Designing a minibinder against a cnidarian restricted protein

The target is a cnidarian restricted protein from Clytia hemisphaerica, or possibly one domain of it.

Target sequence: MILPVLSPEYRLDYNLQIHSIDTGDWCKYIVATNYNKETGNFDYFVPSLGMRSFSKDLEFVTTFNRQDKHFFYHPVQMGVKYHIRIQQTYTGNGSYQYTVFMDGVKIHTALNNNAQQFHNLHVYMTRSIDSPCNATVSKFKITNFL

Starting minibinder: RRPVVRFKPQLEPGDDYIPQITMTVTIERNDDGTGIATYEIAVYADVNGELPEPPATLTFTVDLDEDLRPVEGEALTIELDDDGTLTVTFN

Structure prediction before any mutation:
Amino acid sequence: MILPVLSPEYRLDYNLQIHSIDTGDWCKYIVATNYNKETGNFDYFVPSLGMRSFSKDLEFVTTFNRQDKHFFYHPVQMGVKYHIRIQQTYTGNGSYQYTVFMDGVKIHTALNNNAQQFHNLHVYMTRSIDSPCNATVSKFKITNFL
Amino acid sequence: RRPVVRFKPQLEPGDDYIPQITMTVTIERNDDGTGIATYEIAVYADVNGELPEPPATLTFTVDLDEDLRPVEGEALTIELDDDGTLTVTFN
């Protein structure tokens, strides 16, 4: 899926259910990126959501600016369906609050002093080029506050 | 009123479906220094590397203040349903 814009003030909603992860896998369940076809690389993520097989922690990655990536981890259970909300809201003085909810519970928050507008994002769901993953993503919704 | 466009793909098993959304914004100033932004949204499908279908379009305007900022809080929502249906809503 190709999105024209991600506003610095946004809300992203989806359901995630991870059925299994094979030993040695690094799964990406949702990736929104500026995939560079010339290099075959992803330059930045807004967001990236994945898991490495050695832990059952969900890895949340986002880019505050192109040189400033923000990471955090949250444990999950295989086979359980979660609703995930990621939002970034303006707090004044050029600052934005990045907040993540799981099933309506705030699991993480951080201040983003480098919020940017992103353009022409390629969204991939459970179909990474390198690691097909046994998970279901559903009810994807993004809101851009203009 | 709530401008909405829905695009429902006609898919067969094994189809390579890439939904695409484009946006163009044109800004005009009024004589009093306020403005109007016109948004044009196009929704279409890349199915098996083809772009044969005419895009579904949504057009709306936003009133701007003298600093060219929206007068009211407004949002653009994009939804992808499990059957591949895209819904674009302006609020």

Every structure here is computed, and each verdict of better or worse comes from a prediction about the interface, with no affinity measured.

What does the replacement P3V do to the starting binder? Computed binding goes down sharply, and the model cannot place the variant reliably on the target. The binder's Pro3 lies in a loop and has no lasting contact with the target, so contacts do not explain the result. Proline's rigidity may help the binder hold its shape. The starting design remains the reference, the design that the next step builds on and is compared with.

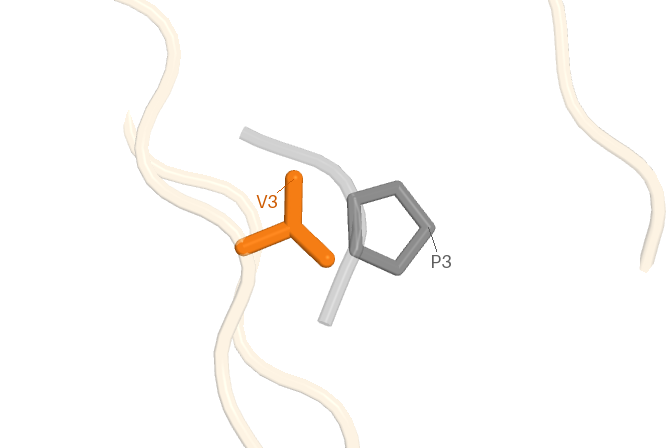
P3V, overlaid on the earlier pose, has no target residue near enough to draw; close-ups show old side chains in gray, new ones in orange and target residues in blue. Only one of the repeated predictions is pictured each time, with dashes for its possible hydrogen bonds; the text counts only contacts that most of the models share.

What happens with P19Y and T77E together? The design is more likely to bind, by the model. Tyr19, like the proline, rests against the target's Met1 and makes a backbone hydrogen bond with its Ile2. Glu77 trades threonine's hydrogen bond to the target's Thr143 for simple contact and forms a salt bridge with its Lys141, while the binder's Ile78 loses touch with the target's Leu3. The charge pair may help, but neither replacement is tested alone. Both enter the reference.

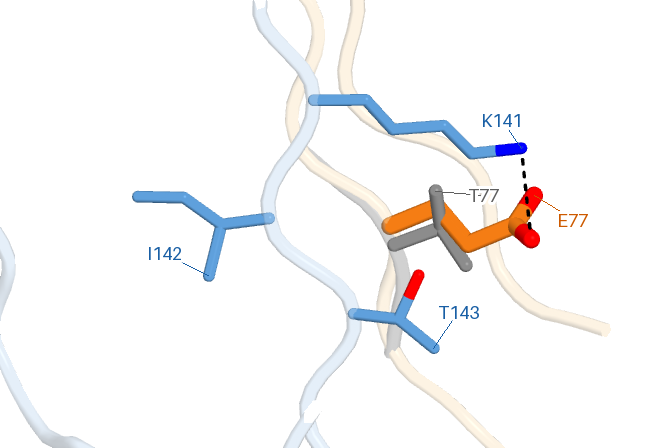
T77E beside the target's Lys141, Ile142 and Thr143.

How does the pair Y39V and I78H fare? It is strongly disfavored by the calculation. Tyr39 reaches the target's last residue, Leu146, and the shorter valine does not. His78 keeps the backbone hydrogen bond to the target's Ile142 and touches its Leu3, but brings a polar ring into hydrophobic surroundings. Either change could be costly, and neither is kept.

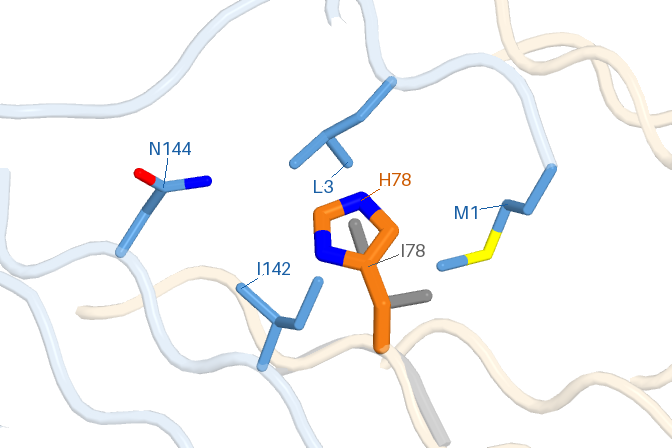
I78H among the target's Met1, Leu3, Ile142 and Asn144.

What about P70V, I78H, L80M and D82E? Computed binding falls steeply, with no dependable placement of the binder. In the reference, Pro70 grazes the target's Leu146, and Asp82 its Ser138 and Lys139. Ile78 and Leu80 make backbone hydrogen bonds to the target's Ile142 and Phe140, and Leu80 also leans against that phenylalanine. Disturbing this strand pairing is a plausible cause, though no one replacement can be blamed. The set is dropped.

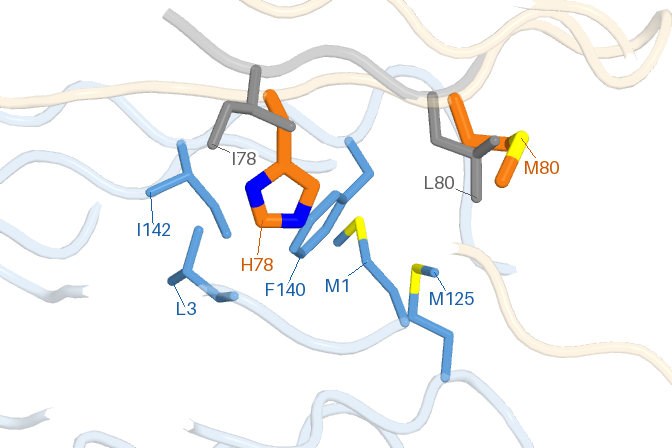
I78H and L80M, overlaid on the earlier pose, near the target's Leu3, Met125, Phe140 and Ile142.

What comes of Q20K, G73R, L76V and E79Y? Computed binding goes up. Where glycine made no lasting contact, Arg73 forms a salt bridge with the target's Glu9 and lies against its Phe145. Val76 keeps the backbone hydrogen bond to the target's Asn144 and adds contact with its Leu146. Tyr79 spreads over the target's Lys139, Phe140 and Lys141, where glutamate met only Lys141. Lys20 touches the target's Ile2, as glutamine did.

The binder's Glu77 loses its hold on the target's Lys141, salt bridge included, so that pairing appears dispensable. Wider coverage of the target may explain the gain, with the credit belonging to the group. All four join the reference.

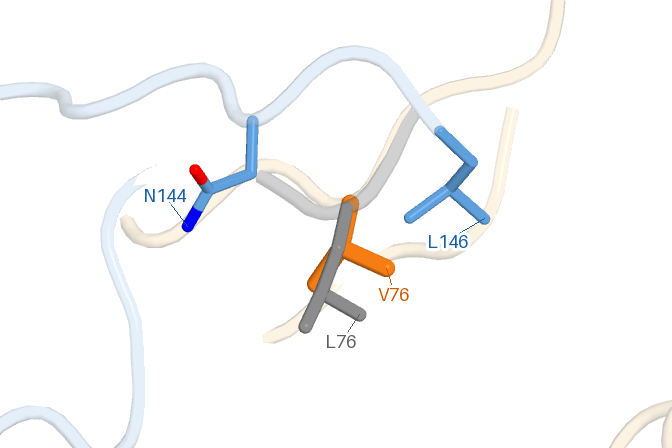
L76V beside the target's Asn144 and Leu146.

What does I78R do on its own? The design is far less likely to bind, by the model, which finds no trustworthy arrangement of the complex. Ile78 makes a backbone hydrogen bond with the target's Ile142, and its side chain sits near the target's Met1 and Leu3. A long, charged arginine probably suits this greasy spot poorly, which would also fit the results with histidine. Isoleucine stays.

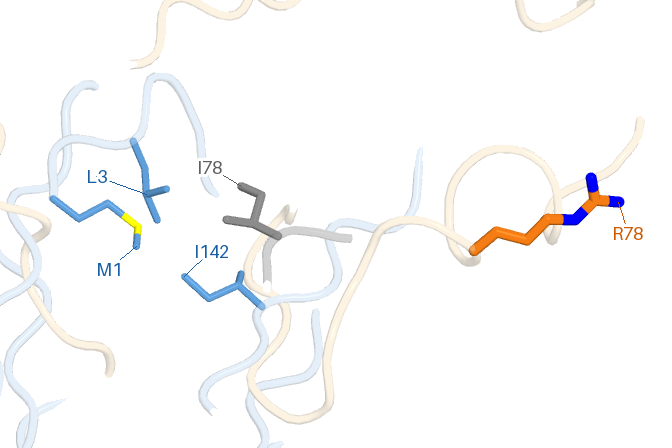
I78R, overlaid on the earlier pose, near the target's Met1, Leu3 and Ile142.

How do E74L, E77T, I78V and L80S turn out? The calculation disfavors them heavily, despite several new contacts. Leu74 adds side-chain contact with the target's Leu146, Thr77 touches its Lys141 and hydrogen-bonds to its Thr143, and Val78 meets its Leu3 and Ile142. The backbone bonds at 74, 78 and 80 survive. However, Ser80 gives up leucine's contacts with the target's Met1 and Phe140, and the binder's Asp82 loses its hydrogen bond to the backbone of the target's Lys139. Loosening at that end may outweigh the additions. Nothing is carried forward.

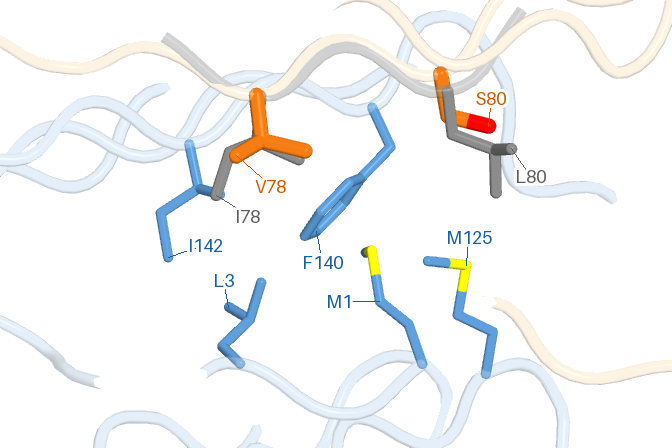
I78V and L80S with the target's Met1, Leu3, Met125, Phe140 and Ile142.

What is the effect of L80Y with L86E? Computed binding drops a long way, and the binder's position becomes uncertain. Leu80 nestles against the target's Met1 and Phe140, while Leu86, on a neighboring binder strand, just brushes that methionine. Tyrosine may be too bulky here, or glutamate's charge unwelcome among the hydrophobic groups. Both leucines are retained.

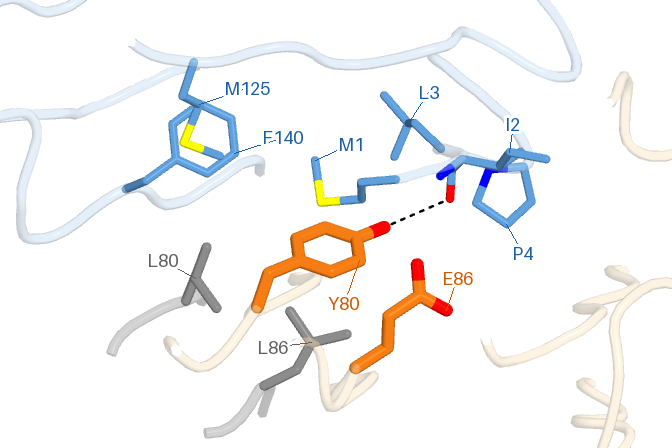
L80Y and L86E near the target's Met1, Leu3, Met125 and Phe140.

Does V47I make a difference? Computed binding stays about level. Neither valine nor isoleucine at this strand position holds any contact with the target, and the extra carbon seems to be tolerated without adding anything. The reference keeps Val47.

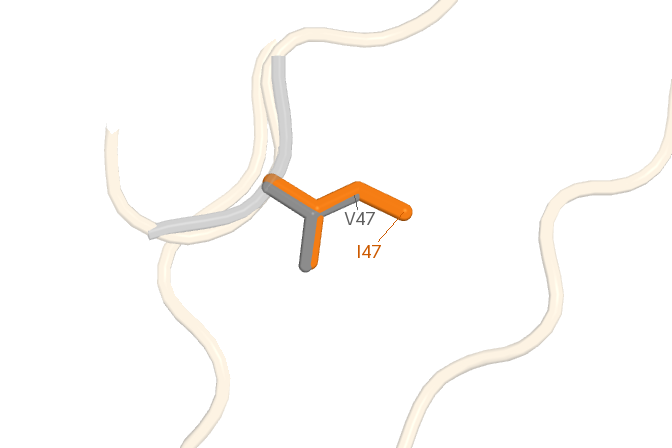
V47I, with no target residue close enough to be drawn.

Where do K20R, E77Y, D82W and L86I lead? This variant is much less likely to bind, by the model, and has no reliable docked position. In the reference, Lys20 touches the target's Ile2, Glu77 its Thr143, and Leu86, faintly, its Met1. Asp82 hydrogen-bonds to the backbone of the target's Lys139, a role that bulky tryptophan is unlikely to fill. That is one possible cause among four, and all four are discarded.

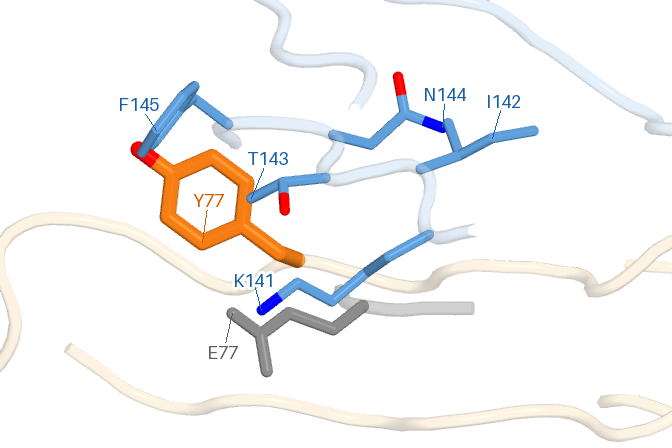
E77Y, overlaid on the earlier pose, along the target's stretch from Lys141 to Phe145.

What follows from R73Q and A75N? Computed binding goes down by a wide margin. Gln73 still lies against the target's Phe145 but, being neutral, cannot form the salt bridge with its Glu9. Asn75 keeps alanine's contact with that phenylalanine and adds the target's Thr143. Elsewhere, Glu77 regains its bridge to the target's Lys141, and Leu80 meets its Met125. The lost bridge to Glu9 may matter more, or position 75 may need to stay small. The reference is unchanged.

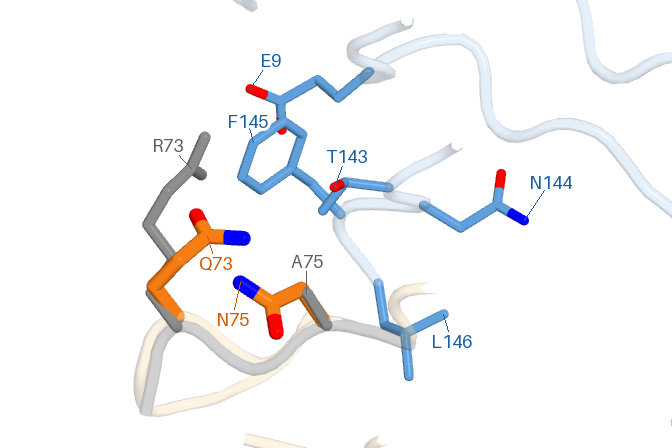
R73Q and A75N with the target's Glu9, Thr143, Phe145 and Leu146.

How does the model treat Y19F, F60L, R73K and E77F? It finds the design far less likely to bind. Phe19 and Lys73 preserve their predecessors' contacts, including the bridge to the target's Glu9, so that bridge is no guarantee. Phe77 touches the target's Lys141 as well as its Thr143. Leu60 gives up a slight touch on the target's Leu146, which Glu74 now rests against. The binder's Leu80 comes away from the target's Met1 and Phe140, but these shifts do not clearly account for so large a fall. None of the replacements is adopted.

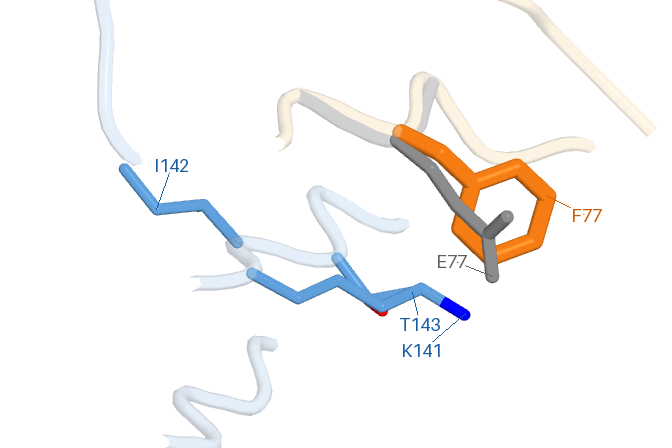
E77F beside the target's Lys141, Ile142 and Thr143.

What do I21L, F60Q, A75W and L80I bring? They are disfavored by the calculation. Leu21 keeps isoleucine's links to the target's Ile2 and Pro4 and adds its Met1, while Trp75 covers the target's Thr143 as well as its Phe145. Glu74 gains side-chain contact with the target's Leu146, and Glu77 bridges to its Lys141. Against that, Gln60 no longer grazes the target, Ile80 keeps only its backbone bond, and Asp82 lets go of the target's Lys139. Isoleucine branches closer to the backbone than leucine and may fit position 80 less well. The reference stands.

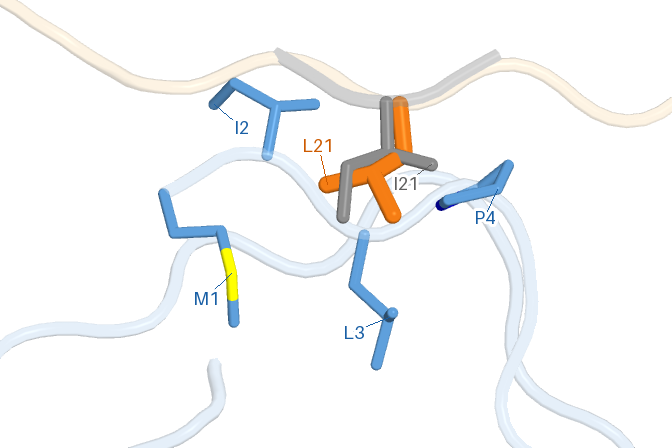
I21L beside the target's Met1, Ile2, Leu3 and Pro4.

And Y19M, E74L, E77Q and L80I? Computed binding declines sharply. Met19 and Leu74 reproduce the old contacts, and Gln77 adds a hydrogen bond to the target's Thr143. Ile80 again misses the side chains of the target's Met1 and Phe140, while both Tyr79 and Asp82 part from its Lys139. The recurring pattern suggests that leucine helps seat this end of the strand, although L80I is never isolated. The set is left behind.

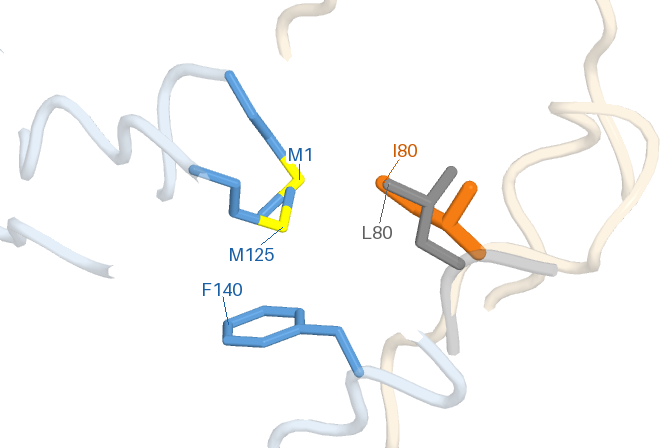
L80I near the target's Met1, Met125 and Phe140.

What happens under A75V, V76N, Y79F and L80M? The calculation strongly disfavors the variant and cannot settle on how it meets the target. All four sit in the binder strand that runs alongside the target's Lys139 to Leu146. Asparagine forms strands less readily than valine and would put a polar group beside the target's Leu146. That could weaken the pairing, but the other replacements may contribute too. None is kept.

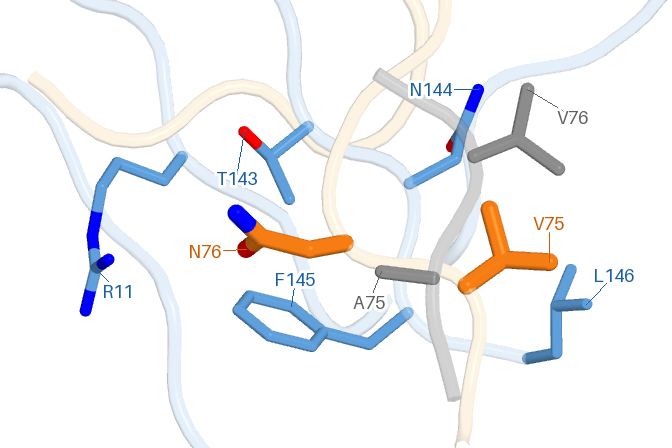
A75V and V76N, overlaid on the earlier pose, near the target's Arg11, Asn144, Phe145 and Leu146.

What does Y19K do alone? The design is about as likely to bind as before, by the model. Lys19 keeps the backbone hydrogen bond with the target's Ile2 but loses tyrosine's contact with its Met1. The binder's Leu86 now rests against that methionine, while Leu80 shifts from it to the target's Met125. An aromatic ring at 19 therefore seems optional. With no clear gain, Tyr19 remains.

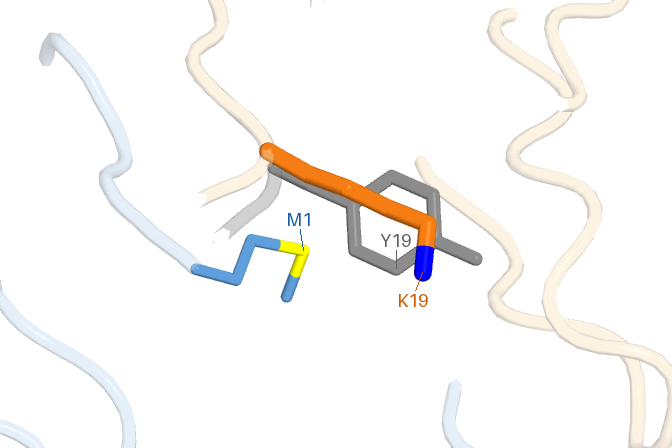
Y19K beside the target's Met1.

How do R73N, E74Q, E77K and L86R fare? Computed binding goes down steeply, leaving no credible model of the complex. Asn73 cannot replace arginine's salt bridge with the target's Glu9. Lys77 brings a positive charge near the target's Lys141, and Arg86 brings another near its hydrophobic Met1. Glu74 bonds to the target's Leu146 through its backbone, which glutamine could in principle also do. The possible causes cannot be separated, and the reference holds.

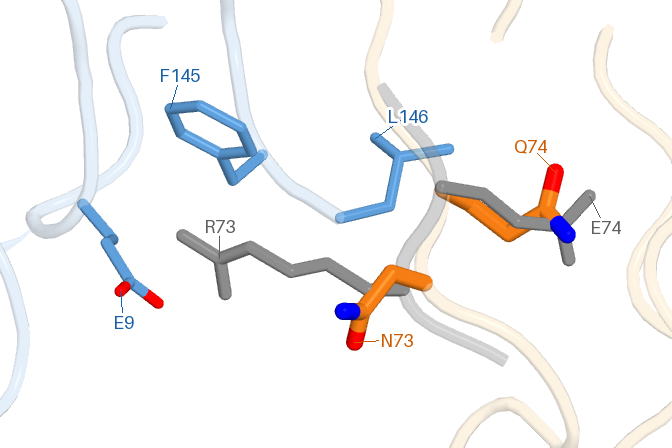
R73N and E74Q, overlaid on the earlier pose, near the target's Glu9, Phe145 and Leu146.

What does M23Q do by itself? It is favored by the calculation. Met23 touches the target's Pro4 and Val5, whereas Gln23 touches only the proline, and the binder's Leu80 loses side-chain contact with the target's Phe140. The contacts do not explain the gain. A polar side chain may simply suit this spot better. Gln23 enters the reference.

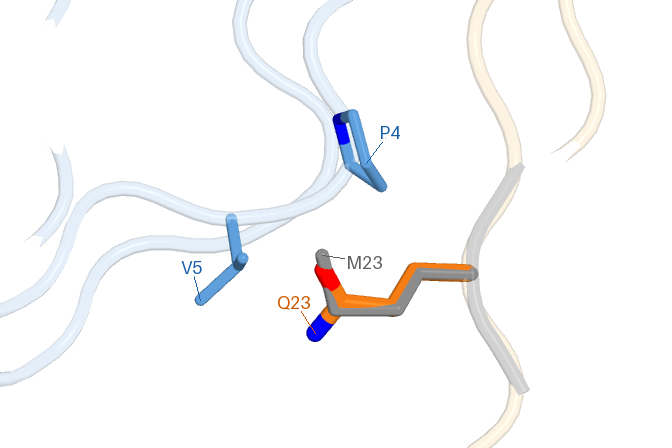
M23Q beside the target's Pro4 and Val5.

Which design comes out best overall? The one carrying P19Y, Q20K, M23Q, G73R, L76V, T77E and E79Y. It is far more likely to bind than the starting design, by the model, and its interface is predicted with confidence.

Final minibinder: RRPVVRFKPQLEPGDDYIYKITQTVTIERNDDGTGIATYEIAVYADVNGELPEPPATLTFTVDLDEDLRPVEREAVEIYLDDDGTLTVTFN

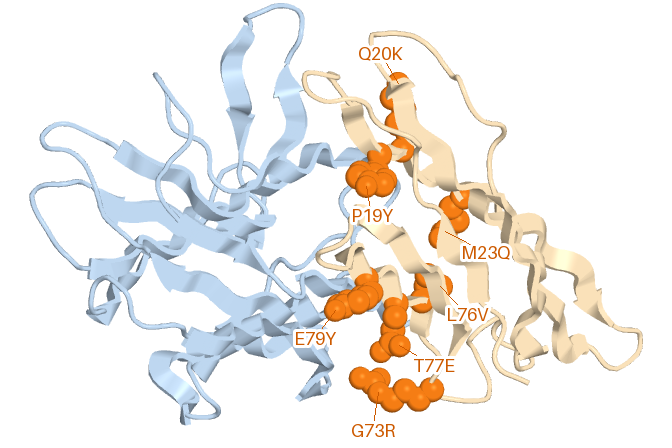
The whole final complex, with the target in pale blue, the binder in pale orange and side chains that differ from the start as orange spheres.

So what does this target want from a binder? The predictions favor two strands that pair with the ends of its chain. Binder positions 19 and 21 make backbone hydrogen bonds with the target's Ile2, while positions 74, 76, 78 and 80 do so with its Leu146, Asn144, Ile142 and Phe140.

Among binder side chains, the predictions favor hydrophobic Ile78 and Leu80, with small Ala75 against the target's Phe145, and Val76, Tyr39, Pro70 and Phe90 around its Leu146. They favor Arg73 opposite the target's Glu9, Glu77 at its Thr143, broad Tyr79 across its two lysines at 139 and 141, and Asp82 reaching the backbone of Lys139. Most of these preferences come from grouped replacements and are tentative. Single replacements show that position 19 accepts lysine as well as tyrosine, and that glutamine is preferred to methionine at 23.

The predictions argue against arginine at 78, valine in place of the binder's Pro3 and, less directly, any of the tested substitutes for Leu80. They also caution against chasing extra contacts, since several variants gain new ones while their computed binding goes down.